Nanobody edits at the surface of a BrnT family toxin

The surface this nanobody covered on its target, a bacterial BrnT family toxin, was a stretch of β-strands with a helix and loops at its edges. Hydrophobic side chains lay along the strands, with charged residues among and around them, and one neighbouring loop was rich in acidic residues. All structures and binding changes here came from a computational model that assessed predicted interfaces, and none was measured.

Target sequence: MDFEWDEKKELANKKKHGVSFLEASEVFADELSSCVRDPDHSDEEERFLLFGASLKGNFLVVSFTERLETIRIISARPMTRLERNTYEQ

Starting nanobody: QVQLQESGGGLVQAGGSLRLSCAASGTSVSRNKMGWYRQAPGKEREFVATILRIGLTSYADSVKGRFTISRDNAKNTVYLQMNSLKPEDTAVYYCAVPTDRGDDAAYWGQGTQVTVSS

Predicted complex (target, then binder):
Amino acid sequence: MDFEWDEKKELANKKKHGVSFLEASEVFADELSSCVRDPDHSDEEERFLLFGASLKGNFLVVSFTERLETIRIISARPMTRLERNTYEQ
Amino acid sequence: QVQLQESGGGLVQAGGSLRLSCAASGTSVSRNKMGWYRQAPGKEREFVATILRIGLTSYADSVKGRFTISRDNAKNTVYLQMNSLKPEDTAVYYCAVPTDRGDDAAYWGQGTQVTVSS
Repeated sequence: MDFEWDEKKELANKKKHGVSFLEASEVFADELSSCVRDPDHSDEEERFLLFGASLKGNFLVVSFTERLETIRIISARPMTRLERNTYEQ
Repeated sequence: QVQLQESGGGLVQAGGSLRLSCAASGTSVSRNKMGWYRQAPGKEREFVATILRIGLTSYADSVKGRFTISRDNAKNTVYLQMNSLKPEDTAVYYCAVPTDRGDDAAYWGQGTQVTVSS
């Protein structure tokens, strides 16, 4: 499973949320992760949200899309308290 | 050329189950995101479920926990297992796959009718 991302977006995301896209990529190996489709108000490429844990145990929400041979990571952030409570049920 | 053929629809009582099939040709279900959509009379077509190329699945809130999308790569077929059916699930169900051309276009099947009686 190969990942790609925009380096400027990754730097901005890390500054804003404290999450690297490398750590975000670890969530794709979480067998307990949950995937939801991002609501489709946009004419843009279809996006998904992945809820899960990094190897360090941080609970993250990862925005991504599928490309032909890669997964493009768009953004990543910590789960809110409400999201974590739902995920841990 | 890509062709998708849905089957398995029918009339079923509320609480019942159906399994829909989408047989694909001209494309590989294992190499593409595959989706199920539905359209009730007088309504816009709505998302039901998808299975990503990498195998992750996603569902509309209205069907989560009741419907399961899966695929059989050997038969080049995608399935939608529908349990605990409700009258509001009544619709024509379509399967879809994105084109290779990099636009937002998708190939659609002809649809299969699902009718859930109360």

Residues are numbered sequentially along each chain, with no antibody numbering scheme. In the starting model, the binder's CDR2 supplied most of the interface. Its Thr50, Leu52, Ile54, Leu56 and Ser58 covered a patch that included target Phe28, Cys35, Val36, Phe48, Phe64 and Ile71, while the backbone of binder Arg53 and Ile54 hydrogen-bonded to target Glu66. From CDR1, Lys33 rested on target Phe48 and formed a salt bridge with Glu46, and framework Phe47 lay against target Arg37. Each mutant was made from the running best and compared with it.

1. Put simply, S28P was predicted to leave the binder holding the target about as tightly as before. Binder position 28 lay in CDR1, and neither serine nor proline kept up any contact with the target. Proline restricts the backbone, but that apparently mattered little this far from the interface. The starting design remained the running best.

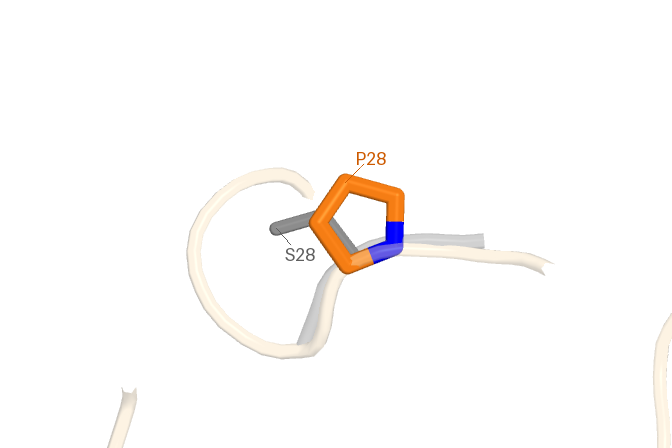
S28P, with no target residue near enough to draw; in the close-ups the old side chain is gray, the new one orange and target residues blue. Dashes in these pictures mark polar contacts in a single prediction; a bond that most other predictions lack is treated as absent in the text.

2. The model's output for T57V was essentially unaltered binding. This CDR2 residue only grazed target Cys35, whether it was threonine or the similarly shaped valine. Neighbouring binder Ser58 lost its packing on Cys35, at no evident cost. Replacing a hydroxyl with a methyl probably offered little where the side chain was hardly buried against the target. The edit was not kept.

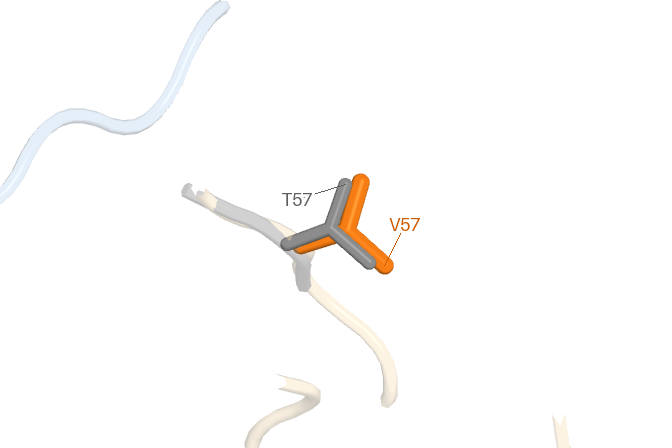
T57V, with no target residue close enough to be drawn.

3. My reading of the prediction was that S58V strengthened binding. Ser58, in CDR2, had packed on target Cys35 and Val36 and hydrogen-bonded to the backbone of Arg37. Valine gave up that bond, kept the packing and extended it to Arg37 and Phe48, while binder Lys33 and Thr50 lost their packing on Phe48. A compact nonpolar side chain seemed to fill this spot well enough to outweigh those losses. This mutant became the running best.

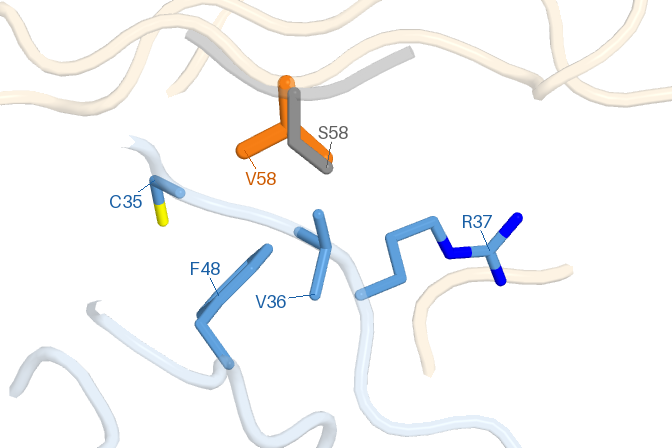
S58V beside target Cys35, Val36, Arg37 and Phe48.

4. In plain terms, D103I made the binder grip the target less tightly in the model. Asp103, in CDR3, had only brushed target Ser42, and isoleucine found no lasting contact. Elsewhere, binder Lys33 regained its packing on target Phe48 and binder Leu56 lost its packing on Phe28. The contacts at position 103 did not explain the decline, though an exposed hydrophobic side chain may have suited this loop poorly. Asp103 stayed.

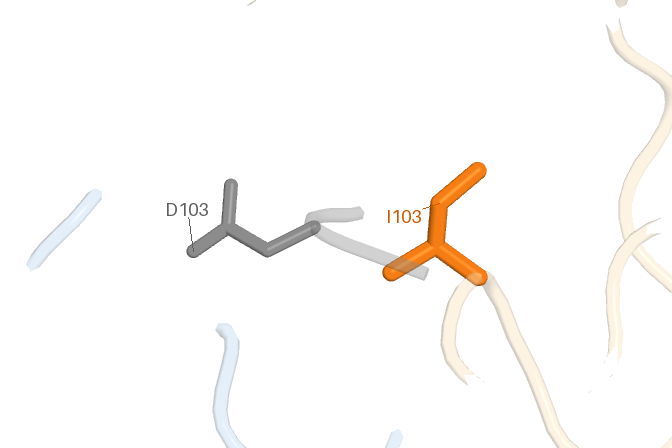
D103I, with the old binder laid onto the new pose and no target residue near enough to draw.

5. For L52D, the model returned severely impaired binding. Leu52 had sat within the CDR2 contact, against target Phe48, Phe64 and Glu66. With aspartate there, the model could not place the binder with confidence, so no new contacts could be read. The likely cause was the loss of a well-fitted nonpolar side chain, compounded by a negative charge next to aromatic rings and an acidic residue. Leu52 was retained.

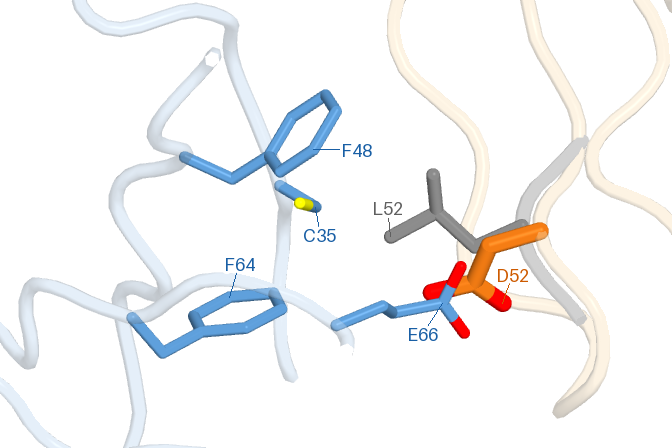
L52D, with the mutant laid onto the earlier design's pose beside target Cys35, Phe48, Phe64 and Glu66.

6. Going by the model, G102P strengthened binding. Gly102, in CDR3, had made only glancing contact with Glu46 of the target's acidic loop, whereas proline packed against it. The ring offered a surface that glycine lacked, and it may also have held CDR3 in a shape suited to that loop. The edit joined S58V in the running best.

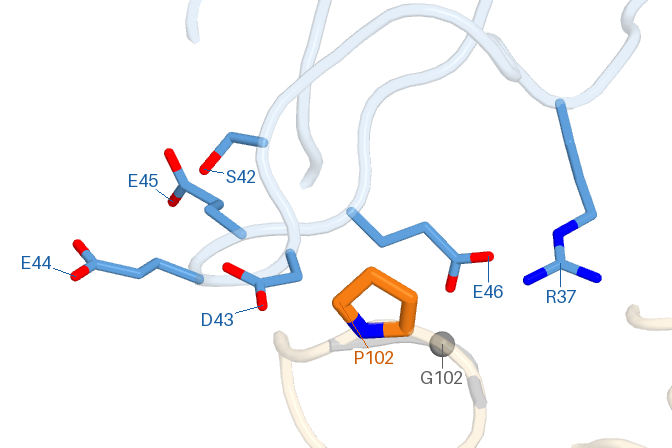
G102P beside target Arg37 and the loop from Ser42 to Glu46.

7. Simply put, V58Y was predicted to make the binder stick much less tightly. Tyrosine still packed on target Val36, Arg37 and Phe48, and it added a hydrogen bond to Glu46. However, it lost valine's contact with Cys35, and binder Phe47 no longer lay against Arg37. The ring was probably too large for the space, and the new hydrogen bond did not compensate. Val58 stayed.

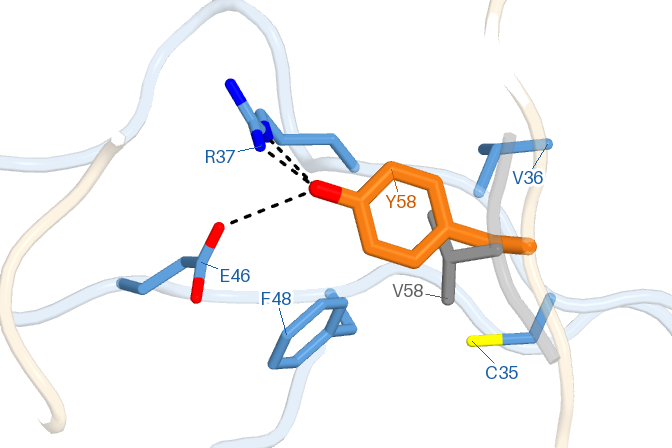
V58Y among target Cys35, Val36, Arg37, Glu46 and Phe48.

8. The computed result for V58L was greatly impaired binding. Leucine touched target Cys35, Val36, Arg37 and Phe48 just as valine had, so a change of partners could not account for the drop. Leucine is longer and branches farther from the backbone, which suggested a site with little room that was selective for shape as well as hydrophobicity. The running best was unchanged.

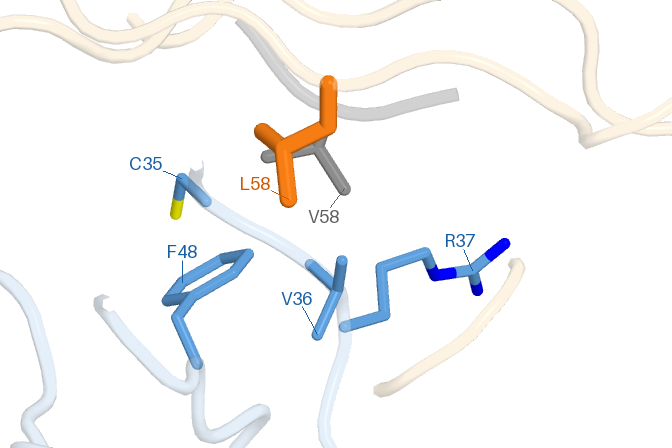
V58L against target Cys35, Val36, Arg37 and Phe48.

9. I took the prediction for D100R to mean that binding was about unchanged. Asp100, in CDR3, had sat near the like charge of target Glu45 while forming a backbone-to-backbone hydrogen bond with Glu46. Arginine kept that bond and made a salt bridge with Glu45, but it also came close to the positive charge of target Arg67. The effects may have cancelled, or charge may simply have counted for little here. The edit was not carried forward.

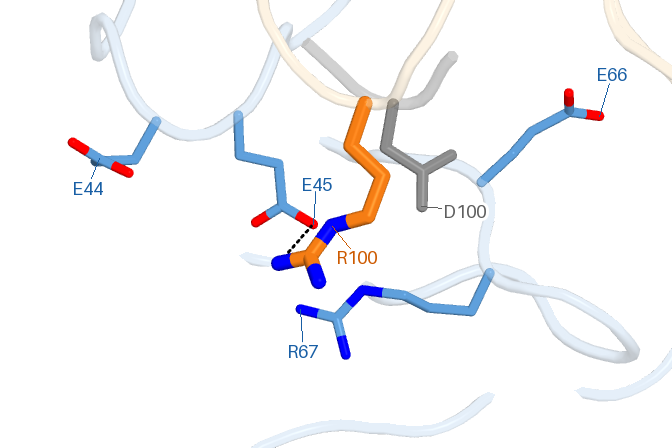
D100R near target Glu44, Glu45, Glu66 and Arg67.

10. In short, D100G left the binder sticking about as well as before in the model. Glycine removed the like-charge pairing with target Glu45 and preserved the backbone bond to Glu46. Binder Arg53 meanwhile gained a hydrogen bond to the backbone of target Thr70 and lost its packing on Glu66. Since aspartate, arginine and glycine fared alike, position 100 appeared to contribute through its backbone, if at all. Asp100 remained.

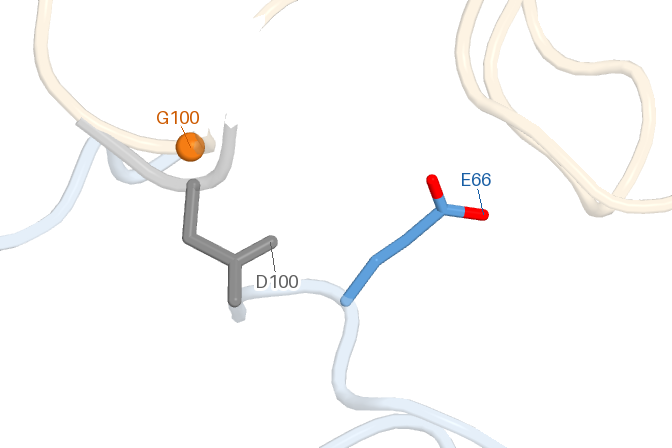
D100G with target Glu66.

11. The model's output for D103E was impaired binding. In the running best, which by then carried Pro102, binder Asp103 formed a salt bridge with target Arg37, and glutamate formed one too. The contacts therefore gave no explanation. The longer side chain may have cost more flexibility to hold in place, or aspartate may have supported the CDR3 conformation better, an idea that would also fit the isoleucine mutant. Asp103 was kept.

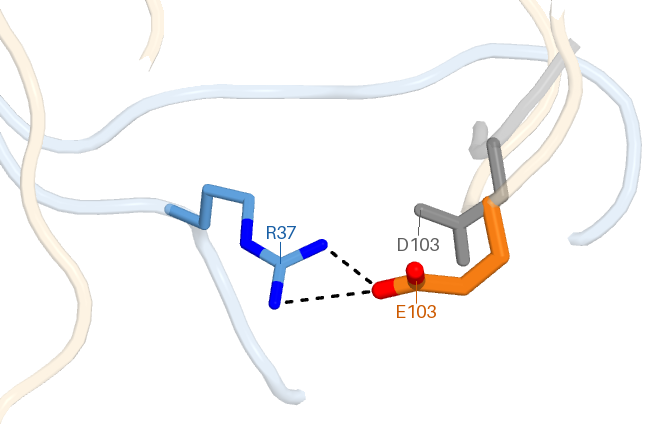
D103E beside target Arg37.

12. My reading of the model was that V58I weakened binding. Isoleucine preserved valine's packing on target Cys35, Val36, Arg37 and Phe48, so again the partners alone did not explain the result. It shares valine's branching next to the backbone and adds one carbon, which may be why it cost less than leucine or tyrosine. Together with the serine result, this pointed to a small nonpolar space that valine just filled. Val58 stayed.

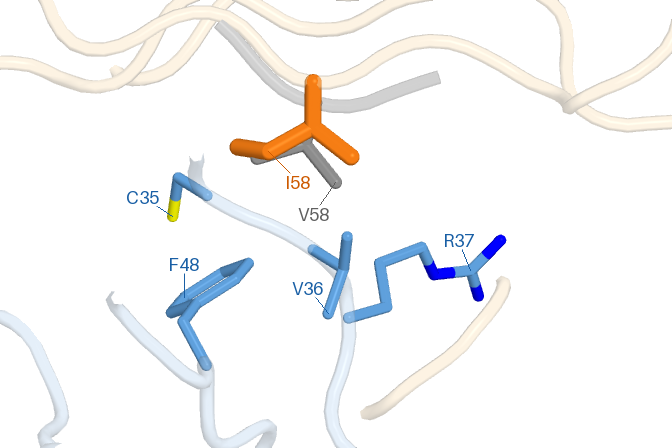
V58I against target Cys35, Val36, Arg37 and Phe48.

13. Put plainly, L52M was expected to make the binder stick less tightly. Methionine reached target Phe48, Phe64 and Glu66 as leucine had, leaving no lost contact to blame. It was less damaging than aspartate, consistent with a need for a nonpolar residue, but its flexible, unbranched chain probably fitted against the rings less snugly than leucine did. The running best kept Leu52.

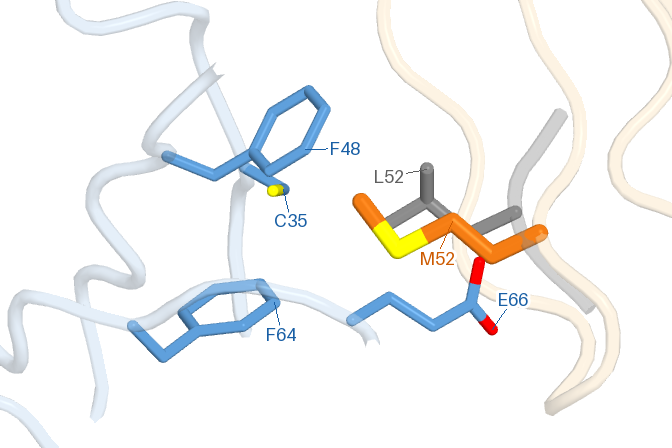
L52M near target Cys35, Phe48, Phe64 and Glu66.

14. For K33R, the model returned improved binding. In the running best, Lys33 of CDR1 only skimmed target Glu46, Phe48 and Glu66. Arginine packed on Phe48 and formed a salt bridge with Glu66. Its flat, charged end can lie against a ring while reaching a carboxylate, although the gain could also have come from removing a poorly seated lysine. This mutant became the running best, carrying K33R/S58V/G102P.

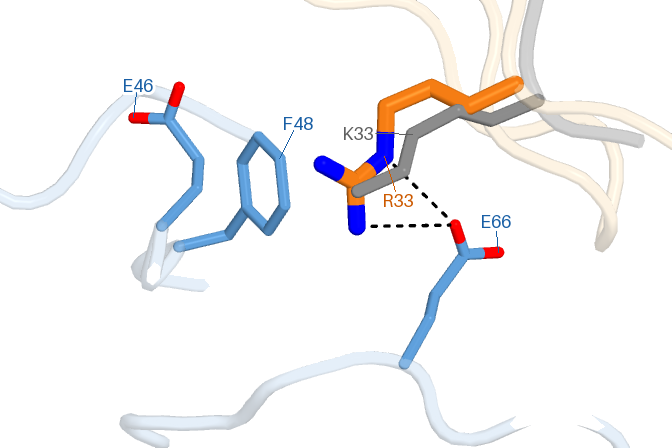
K33R beside target Glu46, Phe48 and Glu66.

15. Judging from the prediction, R33A left binding about unchanged. Alanine lost arginine's packing on target Phe48 and its salt bridge, and came only lightly against Glu66. Binder Arg53 lost its own salt bridge with Glu66 but gained a hydrogen bond to the backbone of target Leu68, and binder Pro102 lost its packing on target His41 and Asp43. That these losses cost so little suggested that Arg33's contacts were dispensable, and that the earlier gain may have owed more to removing lysine. With no improvement to adopt, Arg33 stayed.

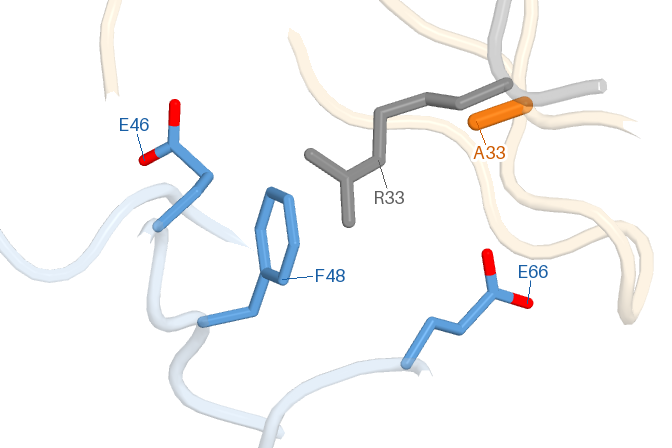
R33A near target Glu46, Phe48 and Glu66.

16. Put simply, P98L was predicted to make the binder stick more tightly. Neither proline nor leucine at this CDR3 position held a contact with the target. The change at the interface was in CDR2, where binder Leu56 gained packing on target Phe64. The effect was presumably indirect, perhaps through the way the binder's loops settled, but the contacts did not establish a cause. The edit was kept.

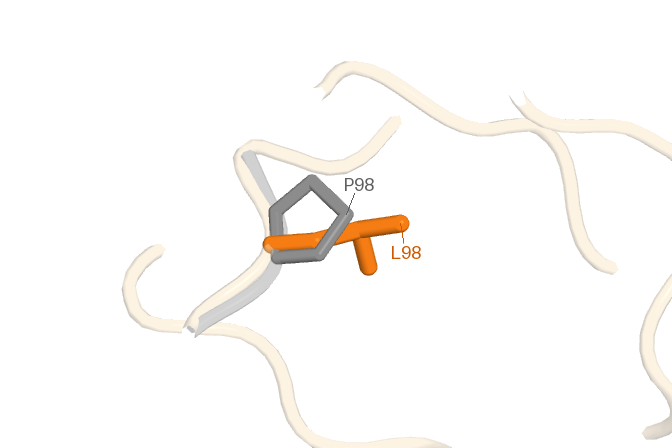
P98L, with no target residue close enough to be drawn.

The overall best design carried K33R/S58V/P98L/G102P. Its predicted binding was far better than that of the starting nanobody, and its interface was modelled with confidence.

Final nanobody: QVQLQESGGGLVQAGGSLRLSCAASGTSVSRNRMGWYRQAPGKEREFVATILRIGLTVYADSVKGRFTISRDNAKNTVYLQMNSLKPEDTAVYYCAVLTDRPDDAAYWGQGTQVTVSS

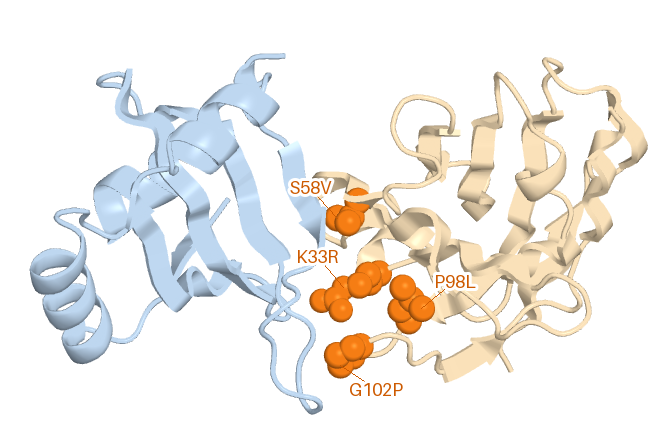
The whole final complex, with the target pale blue, the binder pale orange and the side chains changed by K33R/S58V/P98L/G102P as orange spheres.

For this target, the predictions favored closely fitted hydrophobic side chains in CDR2. The clearest preferences were for binder Leu52, against target Phe48, Phe64 and Glu66, and binder Val58, against target Cys35, Val36, Arg37 and Phe48. Around them, binder Leu56 covered target Phe28, Leu50 and Phe64, Ile54 lay on target Ile71, Phe47 lay on target Arg37, and the backbone of Arg53 and Ile54 bonded to target Glu66. Those surrounding positions were never edited, so their preferences remained untested.

In CDR3, the predictions favored Pro102 against target His41, Asp43, Glu45 and Glu46, the short acidic Asp103 opposite target Arg37, and leucine over proline at position 98, away from the contact surface. Binder position 100 tolerated either charge or no side chain while keeping its backbone bond to target Glu46. At position 33, arginine was favored over lysine, though alanine did about as well as arginine. The choices to avoid, according to the model, were aspartate or methionine at binder position 52, anything larger than valine at 58, and isoleucine or glutamate at 103. Overall, the predictions rewarded side-chain size and shape more reliably than an added salt bridge or hydrogen bond.